# Minibinder variants against Staphylococcus aureus trigger factor

The target was the FKBP-type PPIase domain of trigger factor from Staphylococcus aureus.

Target sequence: GDTVNIDFSGSVDGEEFEGGQAEGYDLEIGSGSFIPGFEEQLEGMKVDEEKDVVVTFPEEYHAEELAGKEATFKTKVNEIKFKEVP

Starting binder: SRRMRLEAALRALEKVQADKKASTPEKVKVVANGFRVAKRNVASARLLRLANQREGKFSMSKMKMKKSEVEEFLKRAIRQAMETLRLILANQ

All structures and binding changes described here were computational predictions, and none was checked by experiment.

## E7->L/Q53->M

Binder E7, in helix 1, had no lasting contact with the target. Q53, in helix 3, lay against target Y25 and hydrogen-bonded to the D26 backbone.

I'd call this pair a loser for predicted binding, so the starting binder remained the working design. No reliable pose emerged. Methionine cannot reproduce glutamine's hydrogen bond, a plausible cause, although neither edit was tested alone.

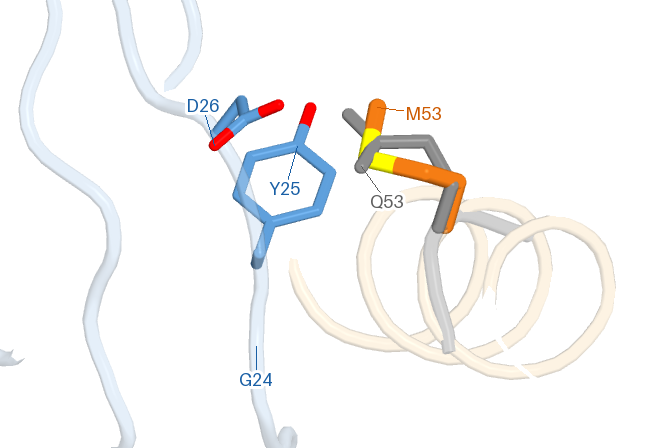
Q53->M near target G24, Y25 and D26, with the old side chain gray, the new one orange and target residues blue. In every panel, a dashed line is a polar contact in that particular model; some don't hold up in repeat predictions, and the text doesn't count them.

## V28->I/M63->Y

Binder V28, in helix 2, touched target E18. M63, in helix 3, nestled among target F17, G20, F34, I35 and F73.

The variant showed greatly reduced predicted binding and was dropped. It could not be placed confidently on the target. A rigid tyrosine ring may have been too bulky for this hydrophobic pocket, though the pairing left that uncertain.

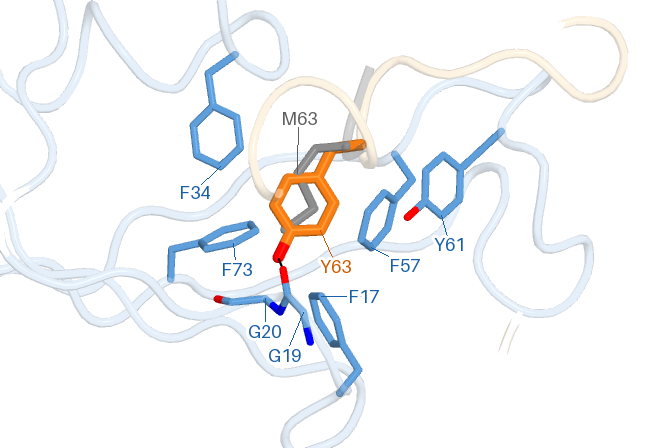
M63->Y among target F17, F34, F57, Y61 and F73.

## G56->M/K67->L

Binder G56, in helix 3, grazed target A22 and Y25. K67, in helix 4, rested on target H62 and formed a salt bridge with E64.

The takeaway was that modelled binding deteriorated sharply, and neither edit was kept. The pose was unresolved. Crowding where glycine had left room, loss of the charge pair, or both could have been responsible.

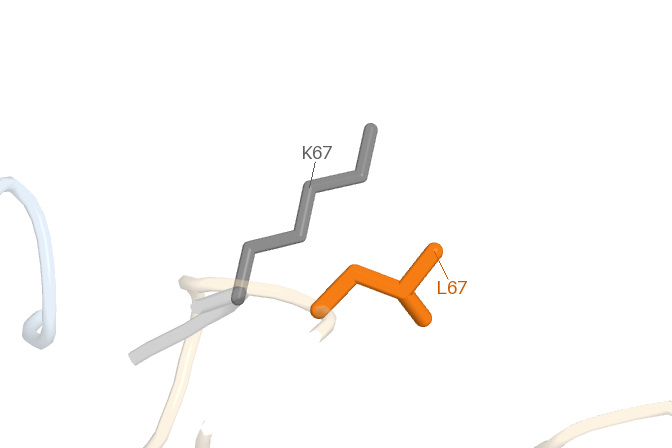
K67->L, with the old binder superimposed on the new pose.

## V28->I/K62->L

Binder V28 leaned on target E18. K62, in helix 3, touched target G19, while its backbone hydrogen-bonded to Y61 and H62.

This variant brought a large predicted affinity gain and became the working design. I28 still met target E18. L62 lay against target G19 and H62, keeping the backbone bond to Y61. Nearby, binder M65 and K67 gained backbone hydrogen bonds to target H62 and E60, respectively, and binder K66 reached E60. Leucine may have seated this stretch better against the target loop, but its contribution was not separated from that of I28.

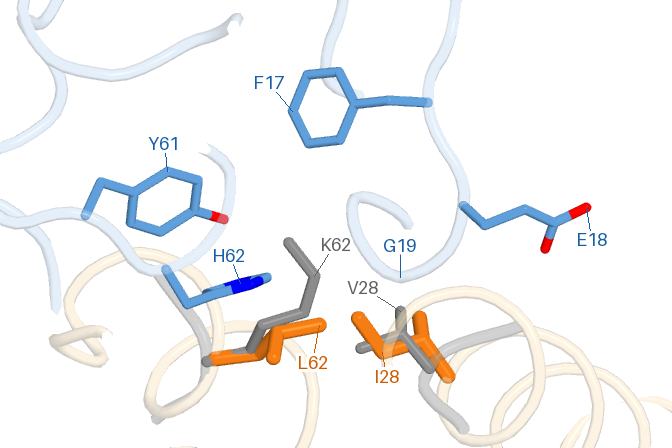
V28->I/K62->L beside target F17, E18, G19, Y61 and H62.

## P25->K

Binder P25, in helix 2, made no consistent target contact.

I'd call P25->K neutral for predicted binding, and it was not retained. K25 only brushed target E65, probably too peripherally to matter. Elsewhere, binder R49 gained a salt bridge with target D26 but also approached the like-charged target K81.

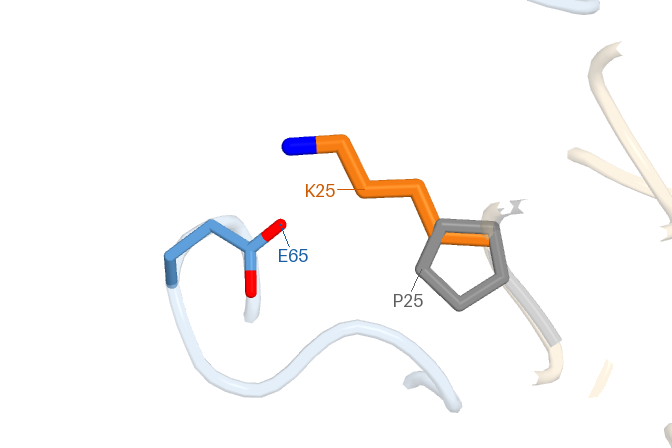
P25->K beside target E65.

## E55->Q

Binder E55, in helix 3, hydrogen-bonded to the backbone of target E23.

The E55->Q variant showed essentially unchanged computed binding, so E55 stayed. Q55 preserved the bond and rested against target A22. The similarly shaped amide apparently served about as well as the acid in this setting.

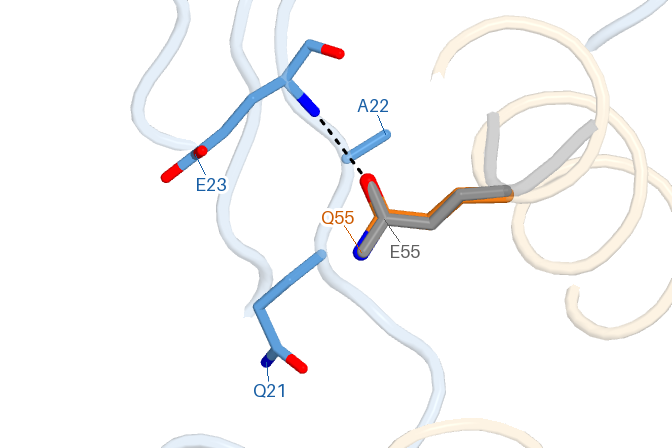
E55->Q alongside target Q21, A22 and E23.

## L62->Y

Binder L62 contacted target G19 and H62, with a backbone bond to Y61.

The takeaway here was that predicted binding deteriorated, and leucine was kept. Y62 retained those contacts and added a backbone bond to target H62. However, binder M65 lost its own bond to H62, and binder M60 left target F8 and L27. The larger ring probably displaced its neighbours.

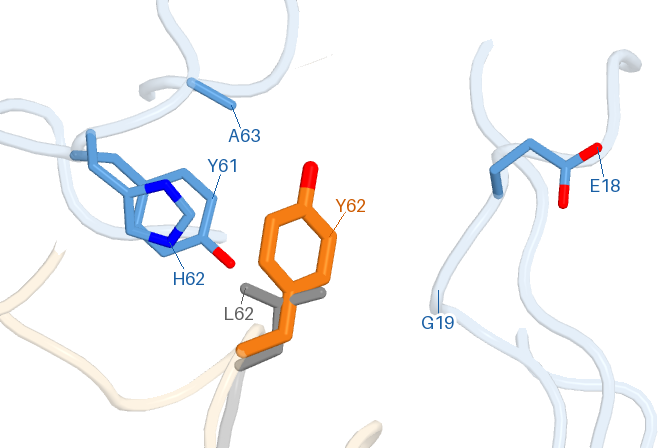
L62->Y with target E18, G19, Y61, H62 and A63.

## K66->N

Binder K66, in the loop before helix 4, lay against target E60.

The result was approximate parity in predicted affinity, and the working design stood. N66 also touched E60, suggesting that this contact did not require a positive charge. Neighbouring contacts were both gained and lost.

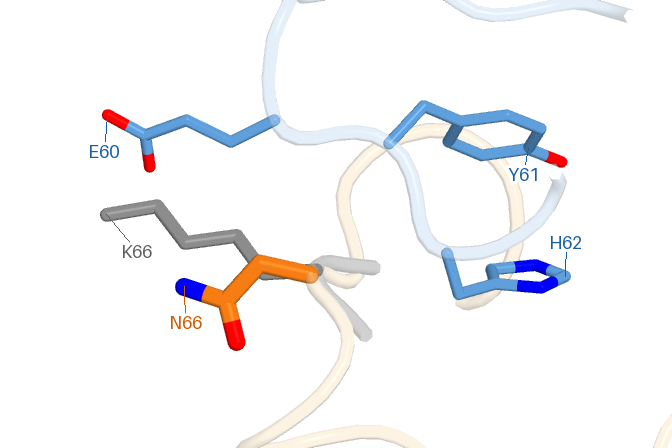
K66->N next to target E60, Y61 and H62.

## K39->I

Binder K39, in helix 2, formed a salt bridge with target E23.

I'd call K39->I a narrow winner for predicted binding, and it joined the working design. I39 scarcely reached E23, while binder K64 gained a hydrogen bond to the target S33 backbone. The salt bridge seemed dispensable, as exposed ones often are. The contacts did not clearly explain the gain, since that K64 bond had also appeared in neutral variants.

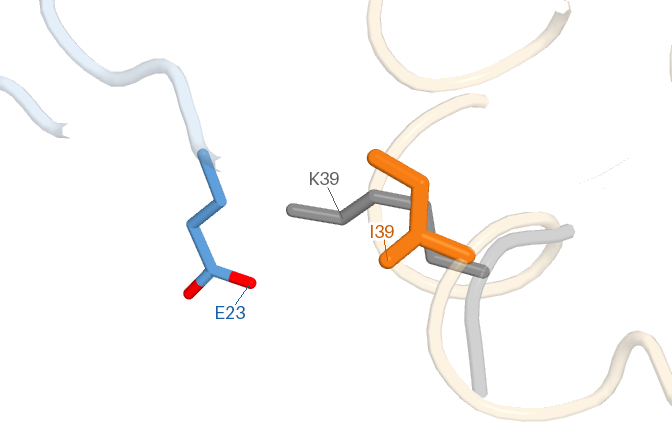
K39->I near target E23.

## K29->R/S59->K

Binder K29, in helix 2, touched target E18. S59, in helix 3, sat against target F8 and hydrogen-bonded to the backbones of G19 and Q21.

This variant showed much weaker predicted binding and was discarded. No dependable pose was found. Lysine probably could not fit where the small serine hydroxyl met the target backbone, although R29 may also have contributed.

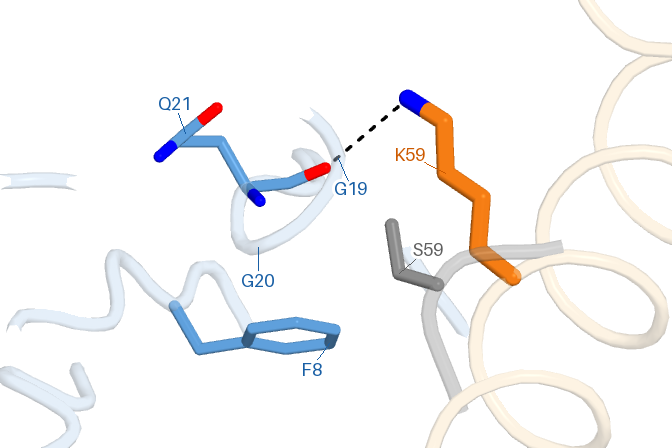
S59->K with target F8, G19, G20 and Q21.

## M63->P

In the working design, M63 occupied the pocket lined by target F17, F34, I35, F57 and F73.

The takeaway for M63->P was a steep fall in expected binding, so methionine remained. The binder's placement became uncertain. Proline lacks a backbone NH and likely distorted helix 3 while leaving the pocket underfilled.

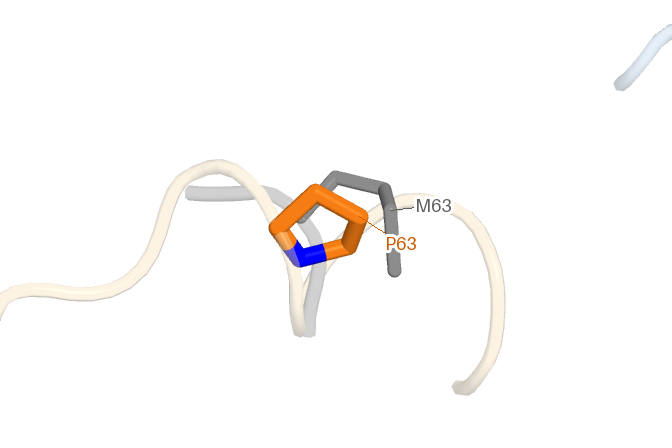
M63->P, with the old binder overlaid on the new pose.

## K67->N

Binder K67 made a backbone hydrogen bond with target E60 and a salt bridge with E64.

The edit gave a predicted affinity loss and was set aside. N67 kept the backbone bond and touched target H62, but the salt bridge vanished, as did the bond from binder Q53 to target D26. A positive charge facing E64 therefore seemed useful, consistent with the earlier variant containing K67->L.

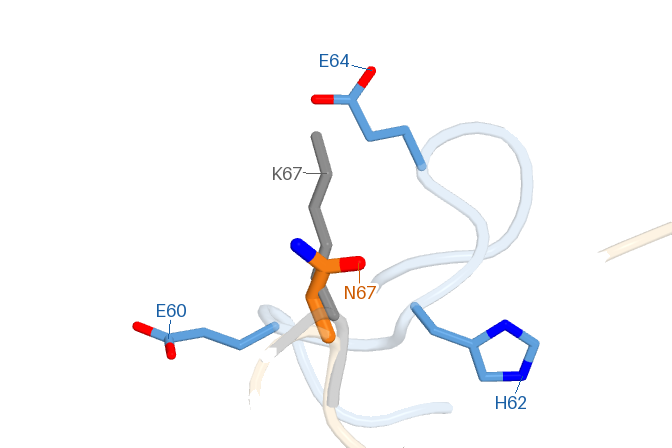
K67->N near target E60, H62 and E64.

## A32->L

Binder A32, in helix 2, made only glancing contact with target E18 and G19.

I'd call A32->L a heavy loser for modelled binding, and alanine stayed. L32 pressed against both residues, but binder I28 and K29 lost their hold on target E18, and binder N52 came away from target E23. The extra bulk probably wedged helix 2 off the target loop.

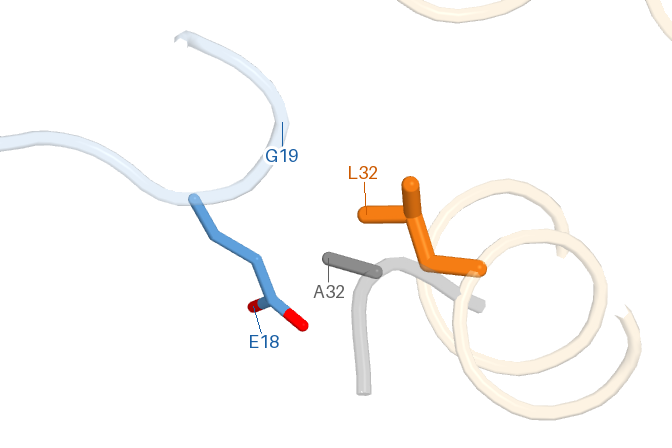
A32->L beside target E18 and G19.

## M63->N

Binder M63 reached into the pocket of target F17, F34, I35, F57 and F73.

The M63->N variant showed roughly unchanged predicted binding and was not adopted. N63 lost target I35 but kept the aromatic contacts, and it hydrogen-bonded to target Y61 and the G19 backbone. Those bonds may have offset the cost of burying a polar group, which seemed to fit where tyrosine and proline had not.

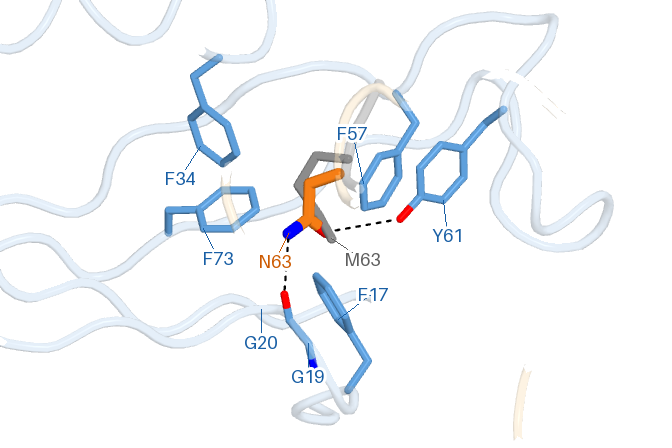
M63->N amid target F17, G19, F34, F57, Y61 and F73.

## N52->R

Binder N52, in helix 3, rested on target E23 and G24.

The takeaway was that computed binding worsened, so asparagine was retained. R52 formed a salt bridge with target E23 but lost G24. Binder E55 left target A22 and sat near the like-charged E23, while binder M60 lost target F8. Repulsion and poorer packing may have outweighed the new charge pair.

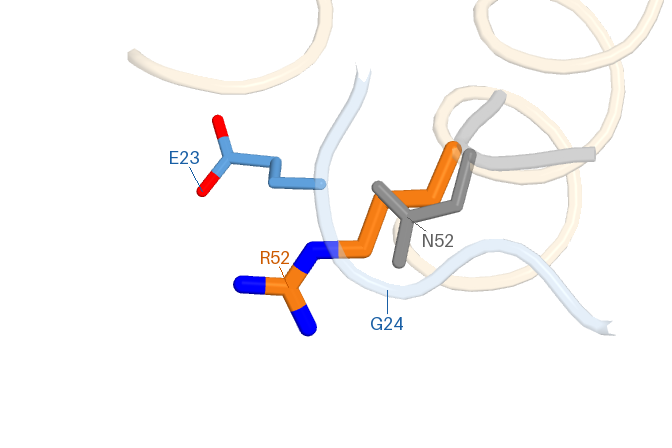
N52->R alongside target E23 and G24.

## E55->Q with I39 present

In the working design, which now carried I39, E55 touched target A22 and hydrogen-bonded to the E23 backbone.

The edit yielded a predicted affinity gain and was carried forward. Q55 kept both contacts, and binder N52 gained a hydrogen bond to the target E23 backbone. The same edit had been neutral with K39 present. Perhaps removing a negative charge near E23 mattered more once that lysine no longer compensated for it.

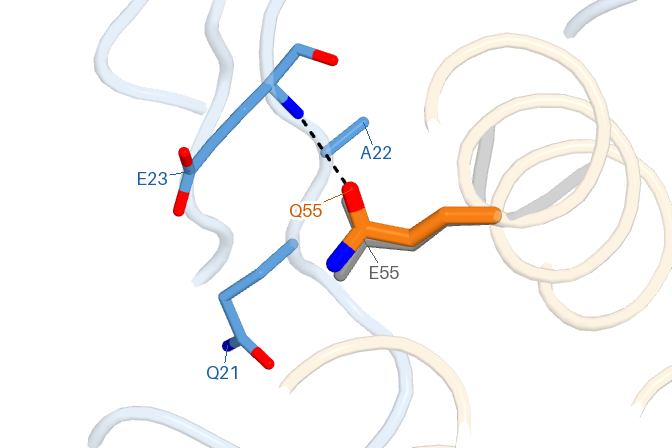
E55->Q near target Q21, A22 and E23.

## V28->I/K39->I/E55->Q/K62->L

These edits together made the best design, with far better predicted binding than the start and a confidently modelled interface.

Final binder: SRRMRLEAALRALEKVQADKKASTPEKIKVVANGFRVAIRNVASARLLRLANQRQGKFSMSLMKMKKSEVEEFLKRAIRQAMETLRLILANQ

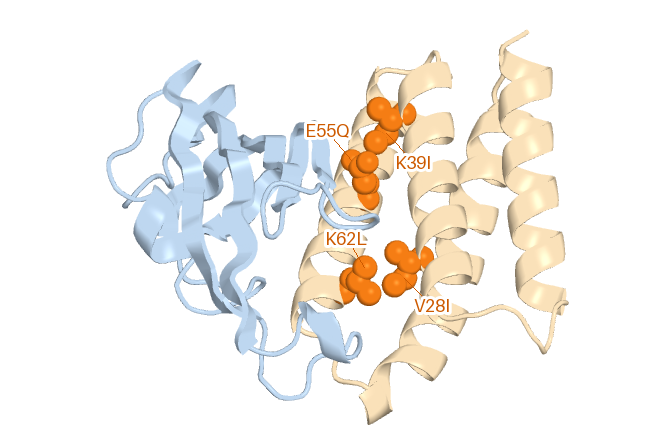
The final complex, with the target pale blue, the binder pale orange and side chains differing from the start as orange spheres.

## What the target wanted from a binder

The predictions favored an interface centred on binder helix 3. M60 covered target F8, Y25, L27 and F34, while M63 filled the aromatic pocket, where a hydrogen-bonding asparagine was also tolerated. Small, polar S59 bonded to the target backbone at G19 and Q21. The neutral amides of binder N52, Q53 and Q55 did likewise at target E23 and D26, with Q55 helping only after K39->I.

Around this core, the predictions favored aliphatic I28 and L62 as a pair, against target E18 and H62 respectively, and a positive residue at binder position 67 facing target E64. Binder R36 and R40 supplied salt bridges to target E18 and E23.

The predictions disfavored bulk at binder position 32, arginine at 52, tyrosine at 62 and proline at 63. Paired edits also cast suspicion on methionine at 53 or 56, lysine at 59 and tyrosine at 63. A larger side chain that gained a contact while dislodging its neighbours generally weakened predicted binding.